A minibinder for a Leptospiraceae thioesterase superfamily protein

Target: MAHKTFEIEKKVRMQHCDPGGVVFTPQYFNLFVEVLEDWFADALRHPFSQLISQDSSGTPAMHIEARFHAPSKLGDTLAFRLHLERLRSSTALIHISARCASERRCSMKFLYGFSRLGSFGLTPWPDELRERMAEFLKE

Starting binder: GPYLIVIASLDEDGELDIKFKAPNGIDGVSKEETDEFVRKLKPPVFSDEEDRERAPVSLSFEKLSEDD

Predicted starting complex, target first:
């Protein structure tokens, strides 16, 4: 019934901005991918270094939809919230939103799959990983 | 509503397809921005083994299957 939401803050830095101190829109992807990595490491206890280097696994994207609502500026602190909208045997639909002082700035939906090197197509999420992911599944 | 929507997936031929929509009719994306979106979402192409080993991990795309 109640589901977890992963929350983390990230500061907008010079590397994200144009010369006028406004976030260059494609740079939001860098921030959102960091949130995905943080979620895997901190909440799922399965950092990308373990997935890629030790387990020879990956999470290919099947579909990404990004929505941009308002500009962000150098020095803004963006509050990110992540939950799952769908979890299947080999895929997950992940929703991440970014707000600053309660104002919606950007949101993204990532349809991620799970794969292993040397296999064709997607493979099921490992059981422990799937169980932890399910805690974030919104009804 | 959003001033820009970006949608990315693989097409039937396995090529990356990126769509840009400006729902408010405002020119919400420049050529510089679209070029950078394409660069960020395309996987890198490596010319030799040494370059591949040194390249940062990037997003990869796969076709949507019946299981999803």
């Amino acid at each position: 019934m109640a589901h977890k939401t992963f929350e983390i803050e990230k500061k907008v830095r010079m590397q994200h901005c144009d010369p006028g101190g406004v976030v260059f829109t494609p740079q939001y992807f860098n921030l959102f991918v960091e949130v995905l990595e943080d979620w895997f490491a901190d909440a799922l206890r399965h950092p990308f270094s373990q997935l890629i280097s030790q387990d020879s696994s990956g999470t290919p994207a099947m579909h990404i939809e990004a929505r941009f609502h308002a500009p962000s500026k150098l020095g803004d602190t963006l509050a990110f919230r992540l939950h799952l909208e769908r979890l299947r045997s080999s895929t997950a639909l992940i929703h991440i939103s970014a707000r600053c002082a309660s104002e919606r700035r950007c949101s993204m939906k990532f349809l991620y799959g799970f794969s292993r090197l040397g296999s064709f197509g997607l493979t099921p999420w490992p059981d422990e990983l799937r169980e932890r992911m399910a805690e974030f599944l919104k009804e | 509503g959003p001033y820009l929507i970006v949608i990315a997936s693989l097409d039937e031929d396995g090529e990356l397809d990126i769509k840009f929509k400006a729902p408010n009719g405002i020119d919400g994306v420049s050529k510089e921005e679209t070029d950078e979106f394409v660069r960020k979402l395309k996987p890198p192409v490596f010319s030799d083994e040494e370059d591949r080993e040194r390249a940062p991990v990037s997003l990869s795309f796969e076709k949507l299957s019946e299981d999803d």

Every structure and outcome here is a computed prediction, not a laboratory measurement.

Step 1. F37T against the baseline, our starting binder, gave the baseline a large advantage in predicted binding. Phe37, on the binder's first helix, had rested against the target's Thr25, Pro26, Phe29 and Phe68. With threonine, no reliable complex emerged, probably because a small polar side chain could not cover that largely hydrophobic patch.

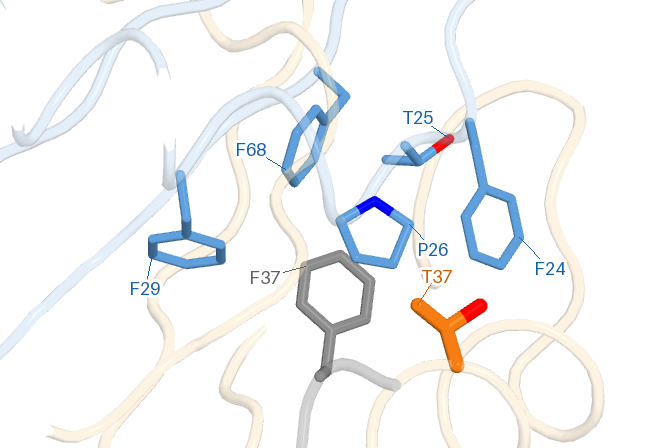
F37T laid onto the earlier pose near target Phe24, Thr25, Pro26, Phe29 and Phe68, with the old side chain gray, the new one orange and target residues blue. Each close-up shows one of several predicted models, with close polar atoms joined by dashes; the text follows the consensus of the predictions, so the two can differ.

Step 2. After S60T, the binder showed about the same predicted affinity as the baseline. On its third strand, both serine and threonine made a backbone hydrogen bond to target Ala61, a bond that needs no particular side chain. We kept serine.

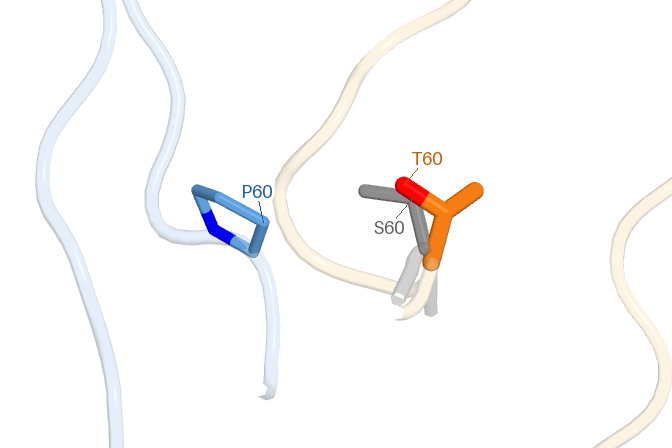
S60T beside target Pro60.

Step 3. We tried K40I, and modelled binding held steady. The binder's helical Lys40 had touched target Pro26 and Gln27 and hydrogen-bonded to Asn30. Isoleucine kept only Pro26, while binder Glu36 gained a hydrogen bond to Gln27, perhaps compensating. Lysine stayed.

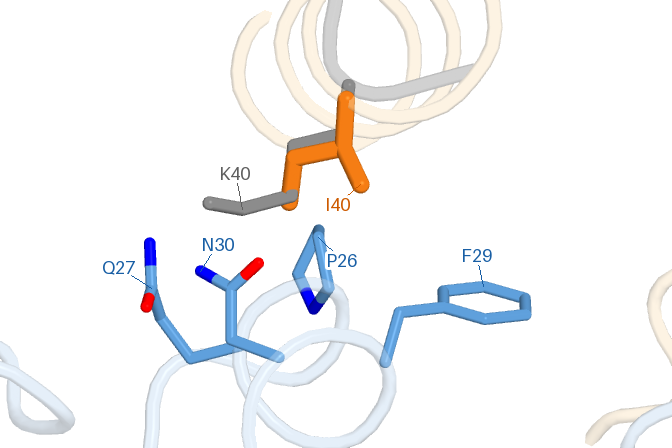
K40I with target Pro26, Gln27, Phe29 and Asn30.

Step 4. The E32A variant was predicted to bind no differently. Alanine on the binder's helix still met target Phe24, as glutamate had, suggesting that this contact needed neither charge nor length. The baseline was unchanged.

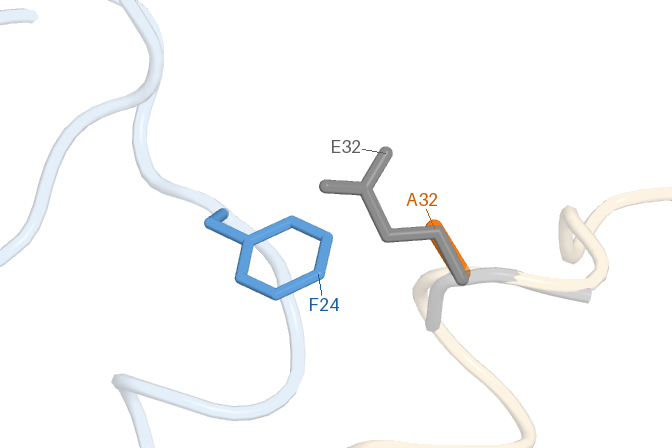
E32A beside target Phe24.

Step 5. S65N against the baseline was a tie in predicted binding. Ser65, in a binder loop, had no consistent partner, and asparagine only grazed target Leu122. Binder Ser9 lost touch with target His63 at no evident cost. We left this substitution behind.

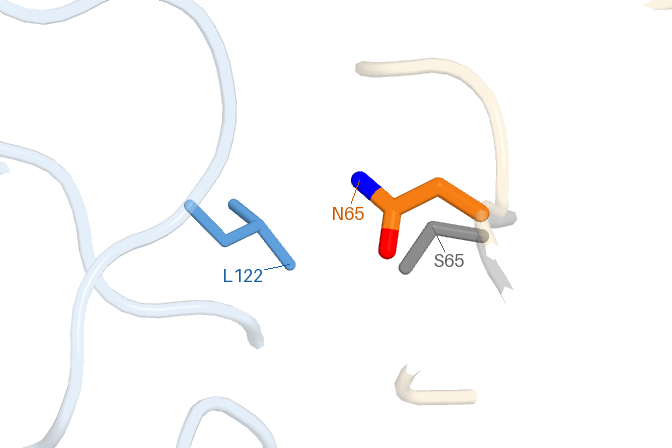
S65N near target Leu122.

Step 6. L4Y brought a large loss in predicted affinity. Leu4, on the binder's first strand, had both hydrogen-bonded to the backbone of target Phe68 and leaned against that residue. Tyrosine gave no dependable binding arrangement; its rigid ring and hydroxyl may not have fitted there. Leucine stayed.

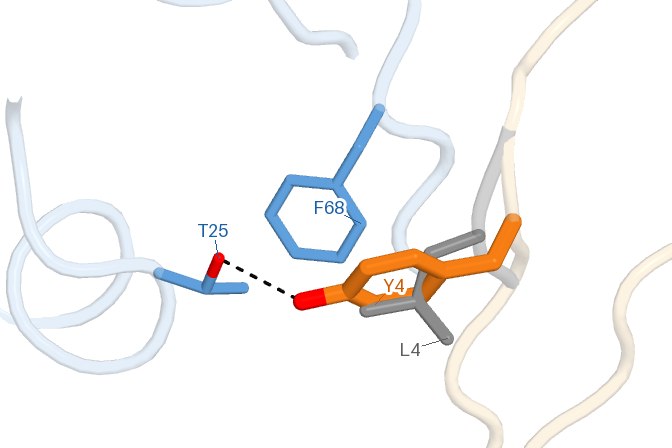
L4Y with target Thr25 and Phe68.

Step 7. We tried I7L, and modelled binding dropped sharply. On the same binder strand, isoleucine had only brushed target His63, Ile64 and Glu65, whereas leucine settled against His63 and Glu65. But the binder's Glu32 lost target Phe24, and its Glu33 lost Thr25 and Pro26. Moving the side chain's branch may have disturbed how the strand supported the helix, so closer local contact was no guarantee of improvement. We kept isoleucine.

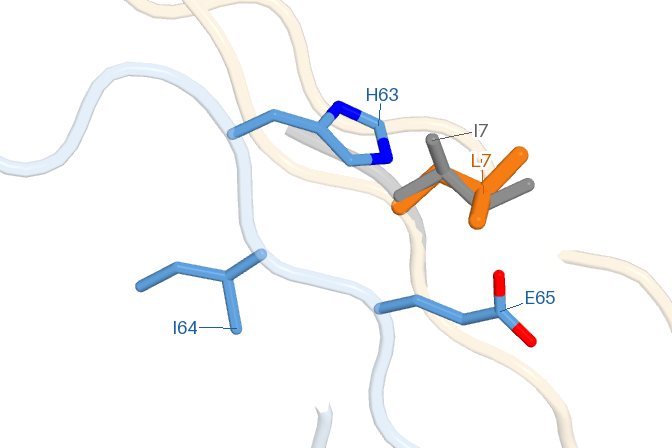
I7L with target His63, Ile64 and Glu65.

Step 8. The E33L variant was predicted to bind better. The binder's helical Glu33 had lain against target Phe24 and Pro26 and hydrogen-bonded to Thr25. Leucine gave up that bond but kept the packing, plausibly suiting those nonpolar rings better than a charged group did.

Other contacts moved too. Binder Leu10 gained a backbone hydrogen bond to target Met62, while binder Ser60 lost its bond to target Ala61, and binder Lys40 took over from Phe37 in touching target Phe29. E33L became the baseline.

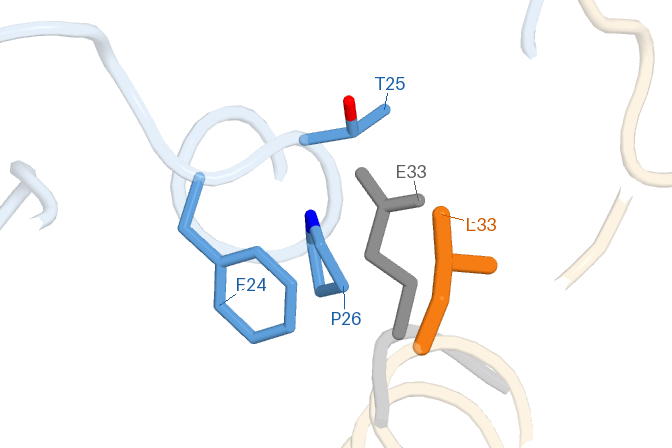
E33L with target Phe24, Thr25 and Pro26.

Step 9. E32I against this baseline left the baseline far ahead in predicted binding. Glutamate's contact with target Phe24 gave way to no trustworthy complex at all. Since alanine had been tolerated, lost charge seemed an unlikely cause. Isoleucine branches close to the backbone and may have crowded the helix, now carrying Leu33, against the target. Glutamate stayed.

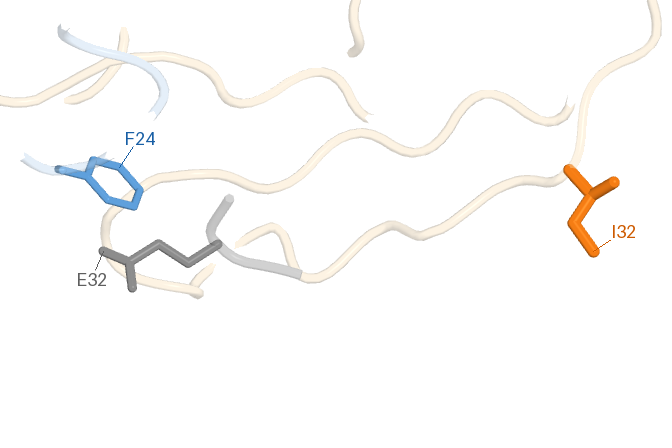
E32I laid onto the earlier pose beside target Phe24.

Step 10. After P44I, the binder showed a large gain in predicted affinity. Pro44, in the binder's first helix, had made no lasting target contact. Isoleucine reached the target's Phe29, Val33, Ile64 and Phe110 and formed a backbone hydrogen bond with Ala61, while binder Phe37 regained Phe29.

The likely explanation was twofold: isoleucine filled a hydrophobic site, and removing proline restored a backbone amide able to donate a hydrogen bond. This substitution could not separate those effects. P44I joined E33L in the baseline.

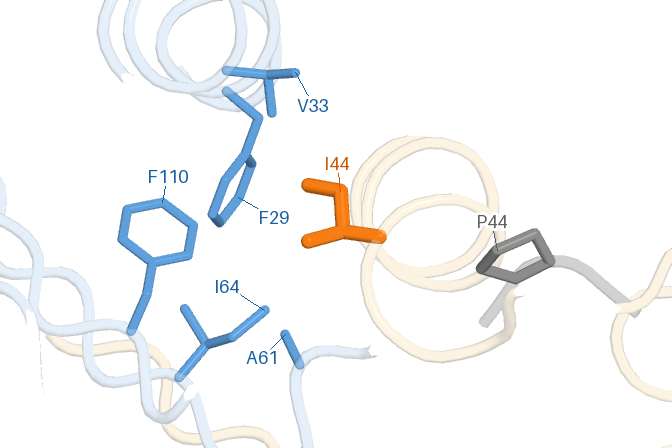
P44I, with the old binder laid onto the new pose, among target Phe29, Val33, Ala61, Ile64 and Phe110.

Step 11. We tried F37T on this baseline, and modelled binding fell steeply. Where phenylalanine had covered target Thr25, Pro26, Phe29 and Phe68, threonine merely skimmed Pro26 and Phe29. The binder shifted, losing hydrogen bonds to target His63, Met62 and Asn30. Even with Ile44 present, it apparently depended on this ring, which we kept.

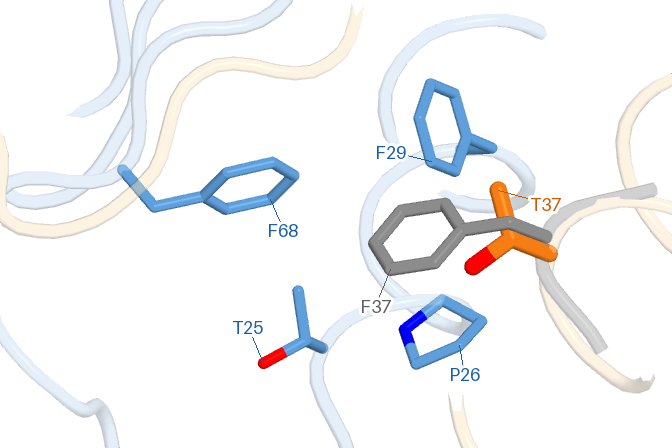
F37T with target Thr25, Pro26, Phe29 and Phe68.

Step 12. The L4M variant was predicted to bind about as well as the baseline. Methionine preserved leucine's backbone bond and packing with target Phe68 and added contact with Thr25, though binder Tyr3 and Lys40 lost hydrogen bonds to target Thr25 and Asn30. A flexible nonpolar chain seemed to fit where tyrosine had not. Leucine remained.

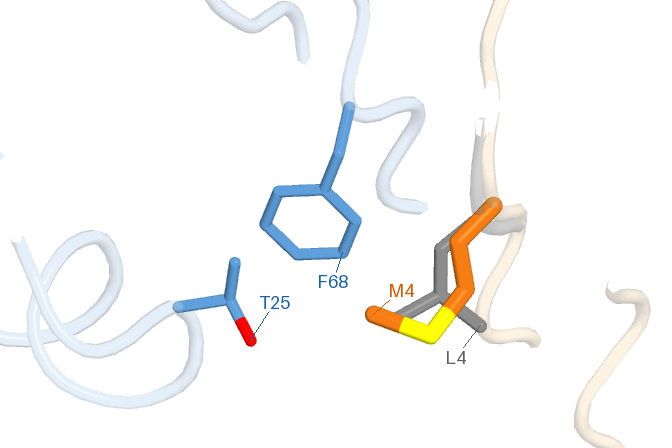
L4M with target Thr25 and Phe68.

Step 13. L10V against the baseline came out even in predicted binding. On the binder's first strand, the shorter valine lost leucine's packing against target Met62 but retained the backbone hydrogen bond, suggesting that the packing contributed little. We kept leucine.

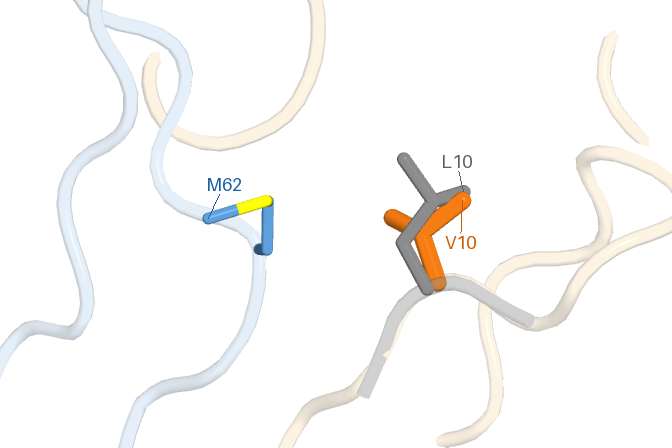
L10V beside target Met62.

Step 14. V45F left predicted affinity level with the baseline. The binder's helical Val45 had only lightly met target Pro60, Ala61 and Ile64, while phenylalanine spread across Ala61, Met62, His63 and Ile64. However, binder Ile44 lost target Phe110, and binder Lys40 lost its bond to Asn30, so gains and losses may have cancelled. Valine stayed.

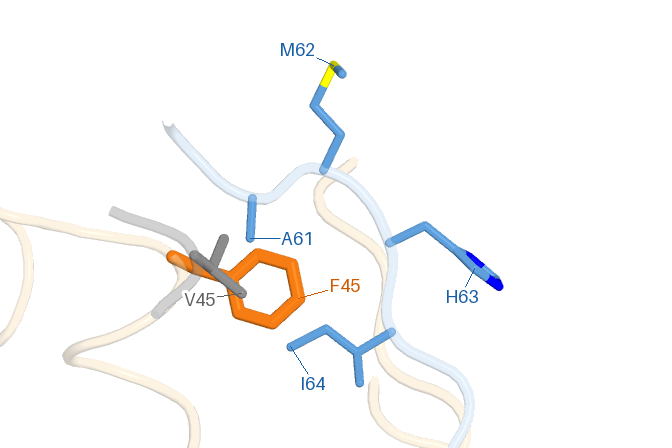
V45F with target Ala61, Met62, His63 and Ile64.

Step 15. We tried L41K, and modelled binding dropped heavily. Leu41 had sat against target Phe29, between Phe37 and Ile44 along the binder's helix. With lysine, no credible complex was found, probably because it put a charge into a hydrophobic cluster. We retained leucine.

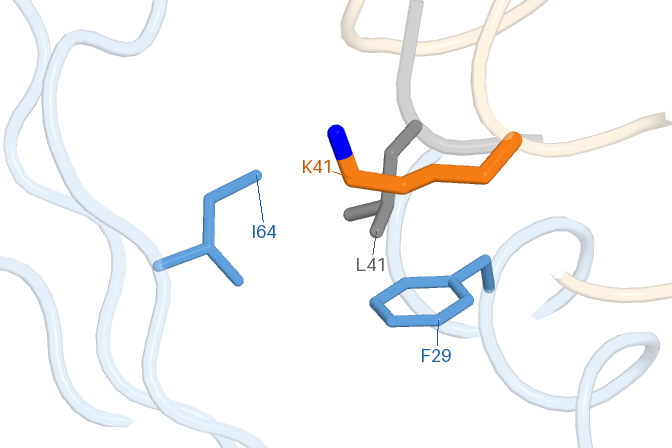
L41K laid onto the earlier pose near target Phe29 and Ile64.

Step 16. The S58N variant was predicted to bind much like the baseline. Neither serine nor asparagine, on the binder's third strand, made stable contact with the target, and small rearrangements of polar contacts elsewhere brought no net benefit. Serine stayed.

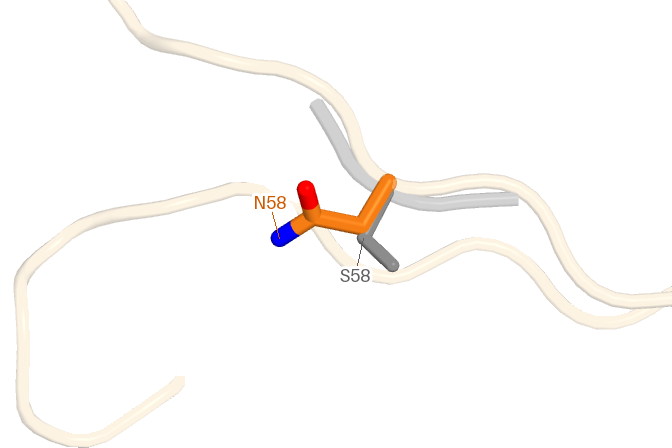
S58N, with no target residue close enough to be drawn.

The best design carried E33L and P44I. It was predicted to bind far better than the start, with a confidently modelled interface.

Final binder: GPYLIVIASLDEDGELDIKFKAPNGIDGVSKELTDEFVRKLKPIVFSDEEDRERAPVSLSFEKLSEDD

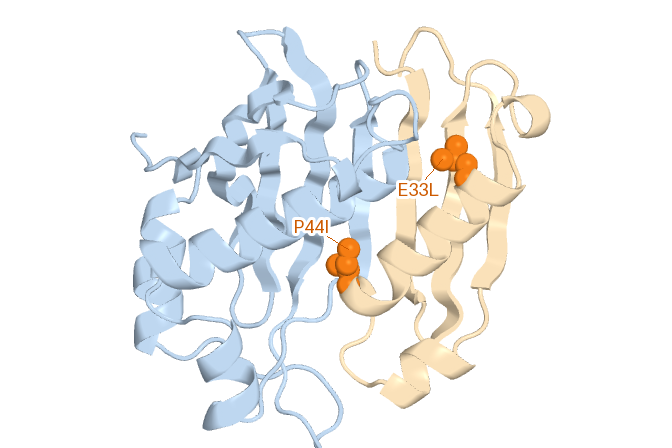
The final complex, with the target pale blue, the binder pale orange and the side chains changed from the start as orange spheres.

What did this target want? The predictions favored a strand and a helix working together. The binder's first strand paired through its backbone, using Tyr3, Leu4, Val6, Ala8 and Leu10, with the target's strand from Met62 to Phe68. Position 4 accepted leucine or methionine, and position 7 preferred isoleucine despite its scant contact.

On the helix, the predictions favored hydrophobic side chains: Leu33 against target Phe24 and Pro26, a large ring at 37 against Pro26, Phe29 and Phe68, Leu41 against Phe29, and Ile44 among Phe29, Val33, Ile64 and Phe110. They argued against threonine at 37, lysine at 41, proline at 44, tyrosine at 4, leucine at 7 and isoleucine at 32. The substitutions tried at 10, 40, 45, 58, 60 and 65 made little predicted difference.